The binder covers a patch near the N-terminus of a DUF1893 domain-containing protein from Ruminococcus. A helix and an adjoining pair of strands present aromatic and aliphatic side chains there, with acidic residues around the rim.

The target sequence is: MITEMTYARQMLSIGGYKLVVCAKDSVHVSEDSGLDSLLSLVGEDTWIGAAAADKVVGKAAAMLFVLLRVKSLYAEVITETAKAVLEAQGIECVYGTLVERLIDADGKVCPSELAVENVVDPSDAPAALK

The starting binder, a nanobody, is: QVQLVESGGGLVQAGGSLRLSCAASGRSVSDLNIGWFRQAPGKEREIVGAILGVGSYKYYADSVRGRVTISRDYAQNTVYLQMNSLKPEDTAVYYCAADDAEFNFPFVKPSAWDYWGQGTQVTVSS

Co-folded model of the target and the binder:
């Protein structure tokens, strides 16, 4: 029997999705960059205990996964700060590549990462991201 | 070979509810991914939601999540789309689609789906 984590990773790898959240009898997918899709799930009890897979996880995304109360996360790329956020909440985290920061092609830090740079409590992240 | 027939469309007031049916023949709905799509005049066909063959996972597009529910009736080999709190922007032709579940994924692009019904019109008046 395939685990929800294995299933989520397959969708990320094969299905062309950038975000997958797999719960007991519901699945959420997005091909979009950015955090809008993940933000749309905040406040829904559906995702408690879910397995998630995401292409790129920074501190902002990590805080949103904490708010969803996912059980586990796979990230193709994760930042050191994001990893620390998830570990502090006991969320199992598996990843491909660990990086210090999310930098665009111009060498600039991702706007969402700047927006949550000084956020400590994940519950404050949605307001900081607007 | 799979045939899909939608029914249940009609005219409904904003705030109302409607249940669409997708009757499948040729294959069991347990062996297929079944998706609901819609196409408003002048728009591209877009996914509404899906129920996957393996595990019966349900996916809902952001624009309708919280207002729609997909369910399956194995005895009648039918999938339903229950729509609540309908808005004028939900006005469209609604299509049922299926694929063989080679990948048990809720593909959002219409091109990933092998079989299509004829469509049923839903009109939401303000």

All structures and binding changes here come from computation, and none has been observed in an experiment. Numbering runs sequentially along each chain, with no antibody scheme. Each step edits the binder that is best so far, called the parent.

Consider F107→S in CDR3: does it raise, lower or preserve predicted binding? It lowers it sharply. The binder's F107 hydrogen-bonds through its backbone to target Y17, whereas the variant cannot be placed reliably. Serine has the same backbone, so the ring may help hold the loop in shape.

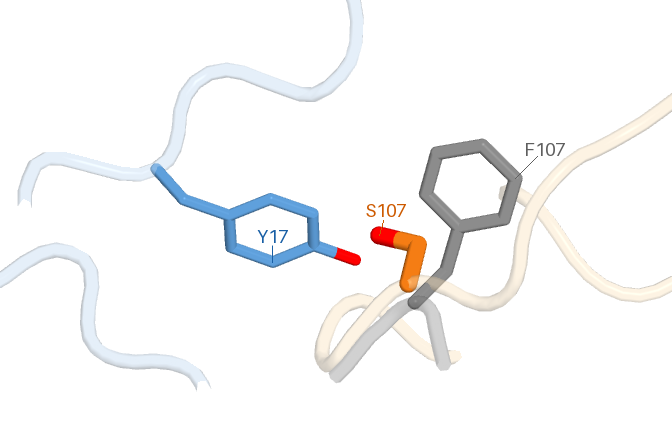
F107→S, overlaid on the parent's pose near target Y17, with the old side chain gray, the new one orange and target residues blue. Dashes in these pictures mark polar contacts in a single prediction; only those that persist from model to model count as bonds in the text.

Where does V108→N, also in CDR3, land relative to the parent? Below it in predicted binding. Valine only grazes target V29 and E31, while asparagine rests against target Y17 and hydrogen-bonds to it. Elsewhere, binder F103 shifts and framework R65 loses a hydrogen bond to target S40, so the local gain may be outweighed.

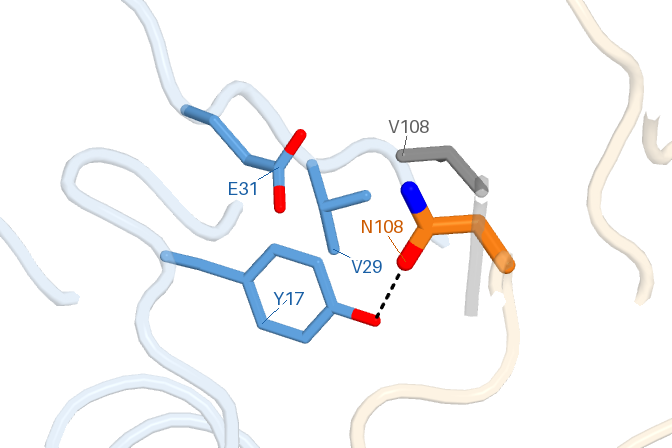
V108→N with target Y17, V29 and E31.

Is Y57→R in CDR2, with D100→T and A101→S in CDR3, a neutral change? No, it is predicted to help, and all three edits carry forward. Tyrosine lies against target Y7, C22 and K24 through V27. Arginine keeps much of that contact, adding a salt bridge to target E4 and hydrogen bonds to the backbone of A23 and K24. Its long, positively charged side chain suits this acidic rim and is the likeliest contributor, since positions 100 and 101 make no lasting contact, though it is not tested alone.

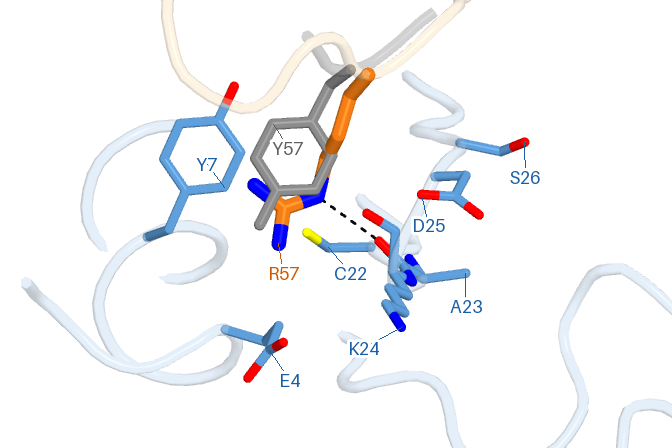
Y57→R with target E4, Y7 and C22 through S26.

Should a variant with R57→W, F107→W and K109→N bind worse than the parent? Yes, much worse in the prediction. The binder's W107 spreads over target M11, Y17, V27 and V29, and W57 reaches Y7 and M11. However, the salt bridges from R57 to target E4 and from K109 to target E31 both vanish. Extra aromatic contact apparently does not compensate, although no single edit can be blamed.

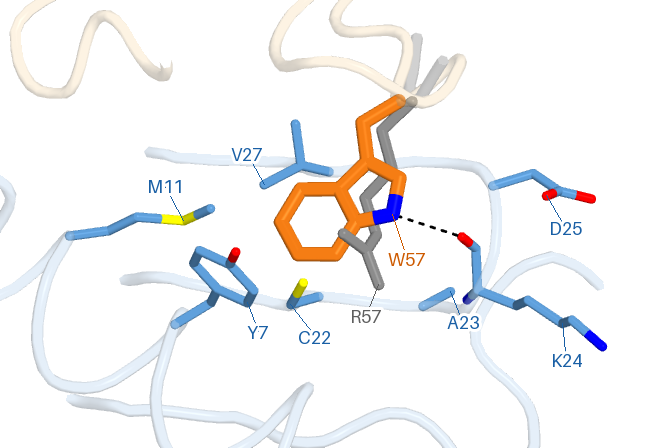
R57→W with target Y7, M11, C22 through D25, and V27.

What is the verdict on Y59→D in CDR2? It is predicted to be very detrimental. The tyrosine covers target V27 and V29, and with aspartate no dependable complex emerges. A short, charged side chain is probably a poor partner for two valines.

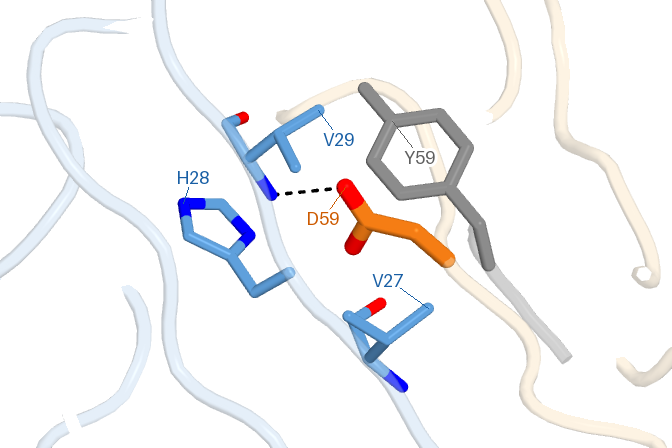
Y59→D with target V27, H28 and V29.

Take K58→E, Y59→R and F107→N together: does predicted binding rise, fall or hold? It falls steeply, and the pose becomes uncertain. In the parent, K58 pairs backbone to backbone with target D25 and V27, Y59 covers the valines, and F107 brushes target Y17. Two of the edits remove rings whose loss was costly before, so little can be concluded about K58→E.

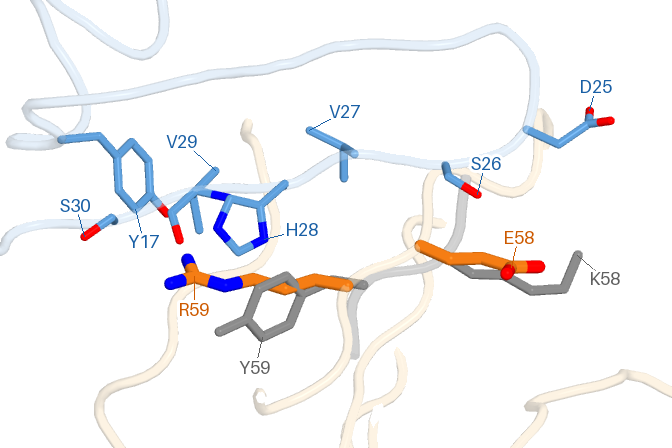
Y59→R and K58→E, overlaid on the parent's pose near target D25 through S30.

Where does R57→Y, with S28→T in CDR1 and W113→Y in CDR3, rank against the parent? Below it, by prediction. Binder positions 28 and 113 have no stable contact before or after. Tyrosine at 57 regains target Y7 but gives up the E4 salt bridge and the hydrogen bonds to A23 and K24. This supports the case for arginine without isolating it.

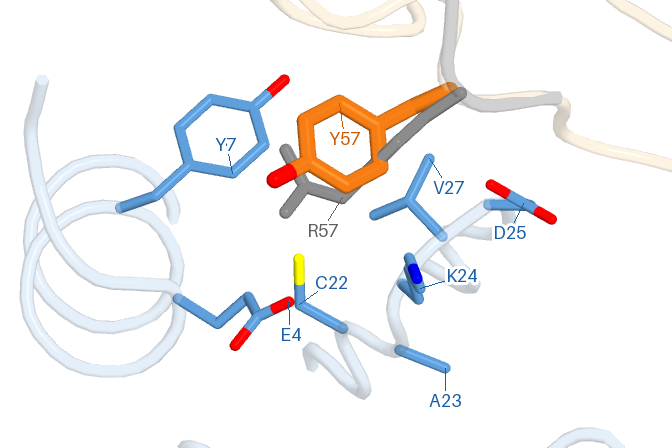
R57→Y with target E4, Y7, C22 through D25, and V27.

Is the combination of R57→N, N104→V and F105→V neutral? No, predicted binding drops heavily, and no credible pose remains. The parent uses R57 for its salt bridge, N104 for a backbone hydrogen bond to target Y7, and F105 to cover target Y7, Q10, M11, I14 and G15. The shorter side chains at 57 and 105 probably cannot reach as far, but their effects are not separable.

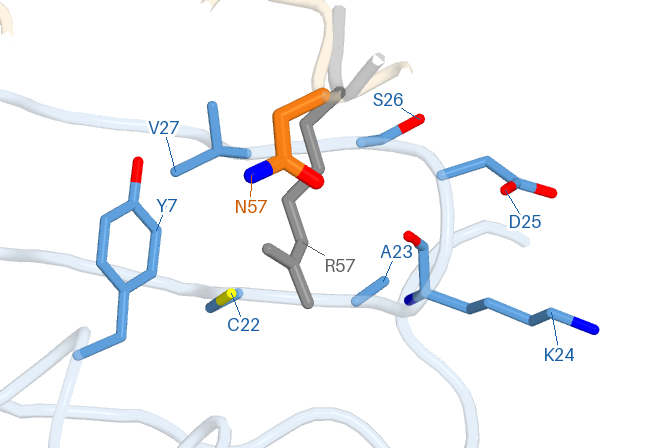
R57→N, overlaid on the parent's pose near target Y7 and C22 through V27.

Would F105→Y with V108→R be expected to weaken binding? Yes, greatly. The binder's R108 settles against target V29, but Y105 keeps only Q10 from phenylalanine's broad footprint on the helix. Backbone hydrogen bonds from binder N104 and P106 also go. The added hydroxyl may fit this largely nonpolar site badly, though the arginine could share the blame.

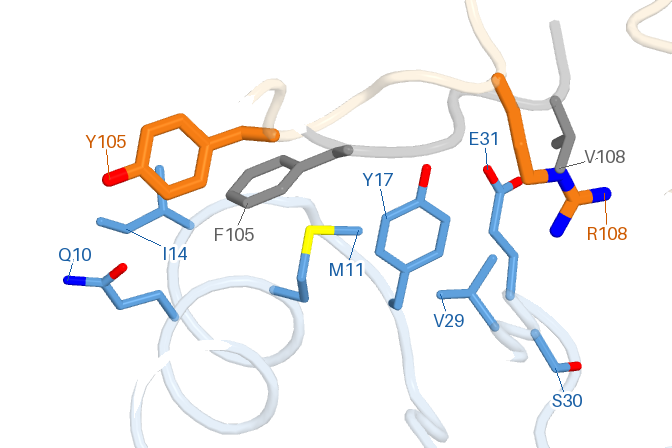
F105→Y and V108→R with target Q10, M11, I14, Y17, V29 and E31.

And the verdict on F105→M alone? Strongly detrimental, as computed. Methionine holds on to target M11 and I14 but loses Y7, Q10 and G15. Being hydrophobic is apparently not enough here, and the site seems to favor phenylalanine's broad, flat shape.

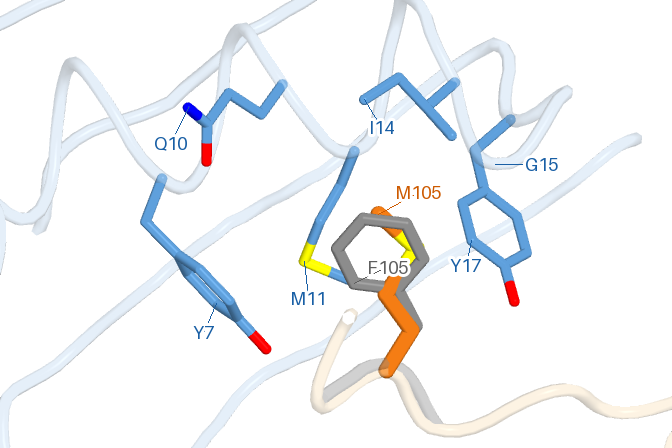
F105→M with target Y7, Q10, M11, I14, G15 and Y17.

Consider R57→F with N104→V: is predicted binding raised, lowered or preserved? It is lowered drastically, with no trustworthy pose. Phenylalanine cannot reproduce arginine's salt bridge to target E4. Valine, branched close to the backbone, may disturb the loop where N104 bonds to target Y7. Either or both could be responsible.

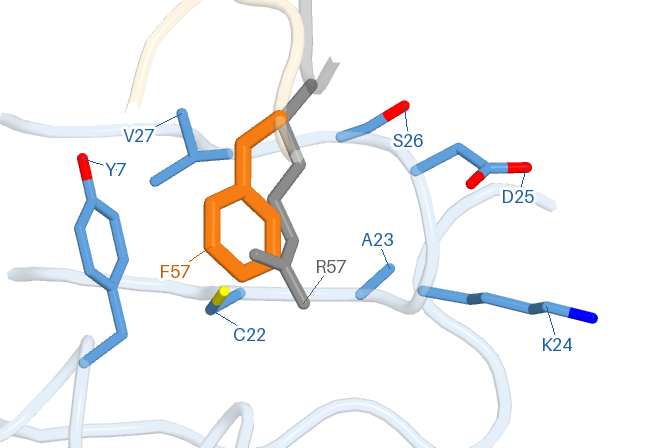
R57→F, overlaid on the parent's pose near target Y7 and C22 through V27.

Where does Y59→W fall relative to the parent? Far below it in the prediction. Tryptophan still covers target V27 and V29 and adds H28. But binder P106 loses contact with target V27, and binder K109 loses its salt bridge to E31, suggesting that the larger ring unsettles the neighboring CDR3.

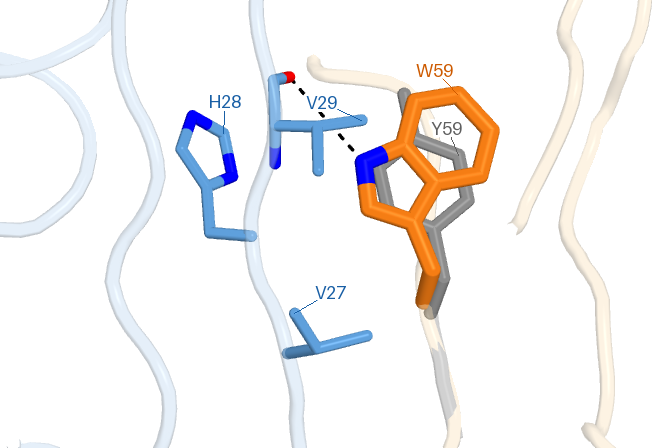
Y59→W with target V27, H28 and V29.

Is Y59→W paired with L52→I, both in CDR2, a neutral change? No, it is predicted to be very harmful, and the binder's placement is unresolved. The parent's L52 only skims target Y7 and V27, while Y59 lies on the valines. Tryptophan is already costly alone, and isoleucine offers no rescue.

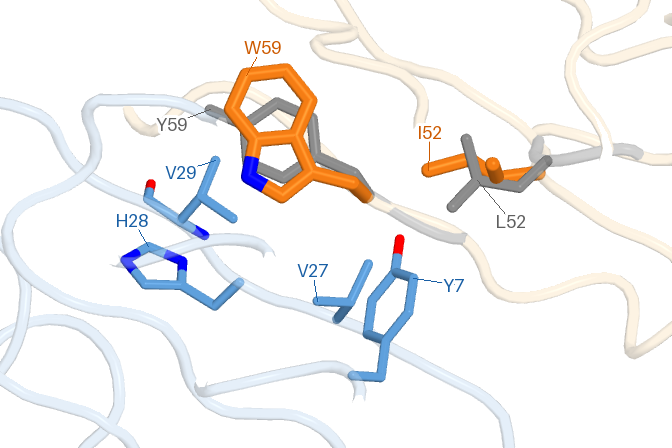
Y59→W and L52→I with target Y7, V27, H28 and V29.

Should Y59→L with V108→W bind less well than the parent? Yes, far less well by prediction, with no convincing pose. Leucine may cover target V27 and V29 less fully than tyrosine does. Tryptophan may also be too bulky where valine just reaches target V29 and E31, so the cause stays open.

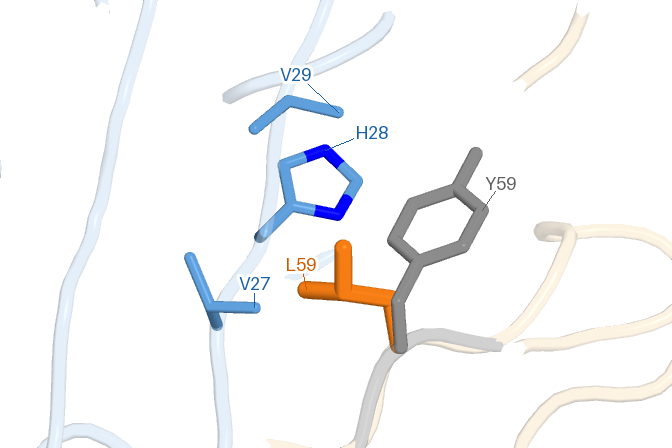
Y59→L, overlaid on the parent's pose near target V27, H28 and V29.

What is the verdict on P106→K in CDR3? It is predicted to be beneficial and joins the parent. Proline contacts target M11, V27 and V29 and makes a backbone hydrogen bond to Y17, whereas lysine simply rests against G15. Binder F103 moves from target I14 to I2 and Y7, R65 gains a hydrogen bond to target H28, and N104 loses its bond to Y7. These contacts do not clearly explain the gain, though removing proline's constraint may let the loop settle differently.

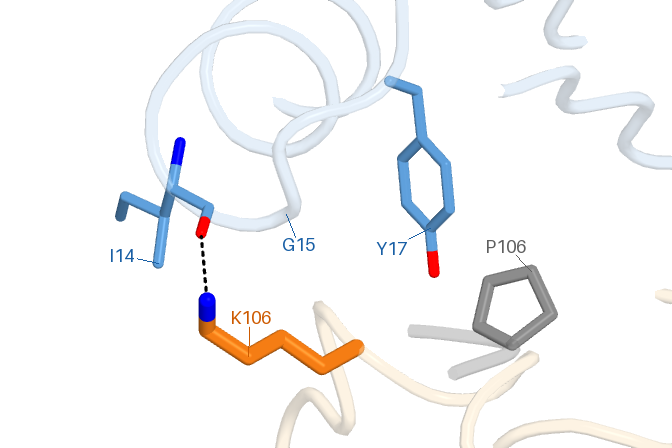
P106→K with target I14, G15 and Y17, the old binder overlaid on the new pose.

Take K58→S with F103→G: does predicted binding go up, go down or stay level? It goes far down, and the binder shifts on the target. Position 58 loses its backbone pairing with target D25 and V27. Glycine at 103 gives up target I2 and Y7 and only grazes V27 and V29. Serine could in principle pair as lysine does, so that loss may follow from the shift, whose cause is not isolated.

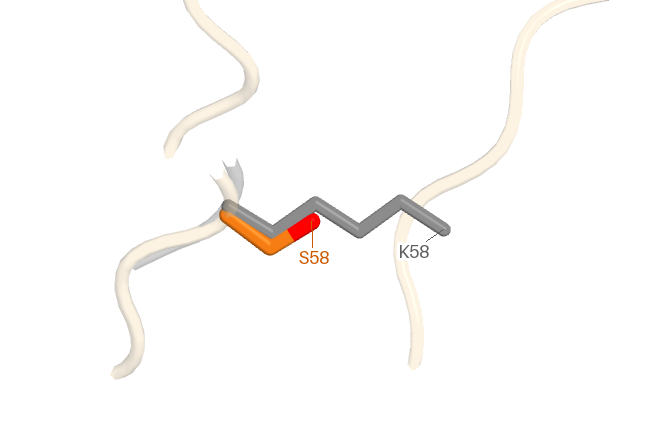
K58→S, the old binder overlaid on the new pose, with no target residue close enough to draw.

Where does Y59→W land now that the parent carries K106? Below the parent in predicted binding, though less severely than before. Both rings contact target V27, H28 and V29, so tryptophan adds no new partner, and binder R65 loses its hydrogen bond to H28. Again the larger ring seems to disturb a neighbor.

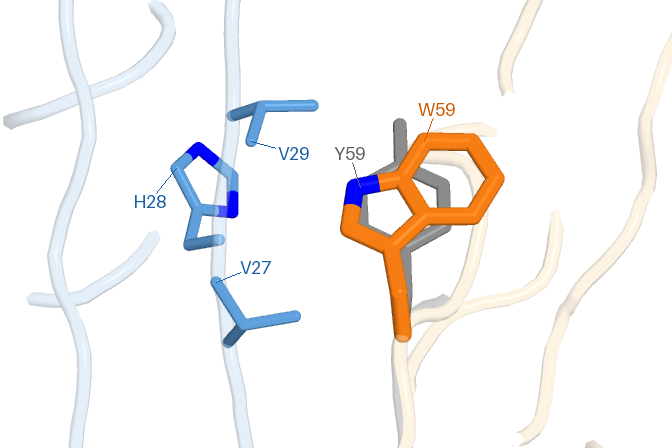
Y59→W with target V27, H28 and V29.

Is G53→R with V54→Y, in CDR2, neutral for binding? No, it is predicted to be beneficial, and both edits are kept. Neither original residue has a lasting contact, nor does the new arginine. The binder's Y54, however, lies against target M1, I2 and Y7 and hydrogen-bonds to the backbone of I2, T3 and E4. A ring with a polar tip suits this mix of nonpolar side chains and exposed backbone, and probably drives the gain, although R53 may contribute indirectly.

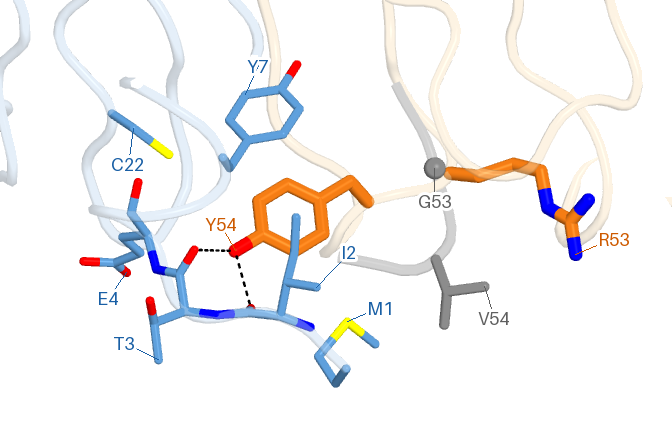
V54→Y and G53→R with target M1 through E4, Y7 and C22, the old binder overlaid on the new pose.

The best design overall carries G53→R, V54→Y, Y57→R, D100→T, A101→S and P106→K. It is predicted to bind far better than the starting nanobody, with a confidently modelled interface.

Its sequence is: QVQLVESGGGLVQAGGSLRLSCAASGRSVSDLNIGWFRQAPGKEREIVGAILRYGSRKYYADSVRGRVTISRDYAQNTVYLQMNSLKPEDTAVYYCAADTSEFNFKFVKPSAWDYWGQGTQVTVSS

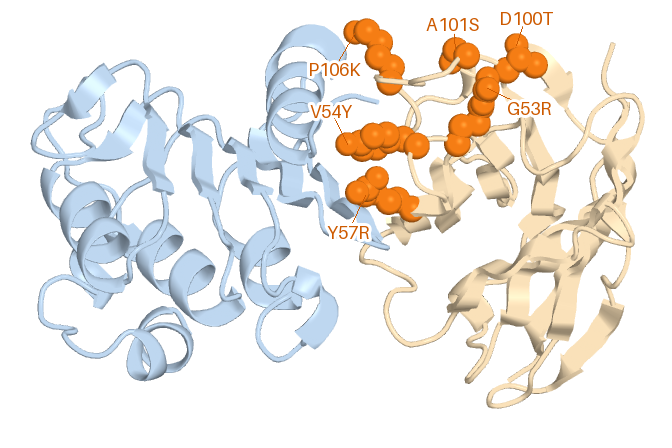
The final complex, with the target pale blue, the binder pale orange and the side chains that differ from the start as orange spheres.

What does this target want from a binder? The predictions favor well-fitted aromatic rings: binder F105 on the helix at target Y7, Q10, M11 and I14, Y59 across target V27, H28 and V29, and F107 near target M11, Y17 and V29. Binder Y54 and F103 extend the coverage to the target's N-terminus. Around these rings, the favored designs place positive side chains against target acids, with R57 at E4, R65 at E44 and K109 at E31. They also keep the backbone of K58 paired with target D25 and V27, and do better with lysine than proline at 106.

The predictions argue against shrinking or enlarging the ring at 59, replacing phenylalanine at 105 or 107, putting asparagine at 108, and trading salt bridges for bulk. A new contact seems most useful where it extends the interface without upsetting the contacts already there.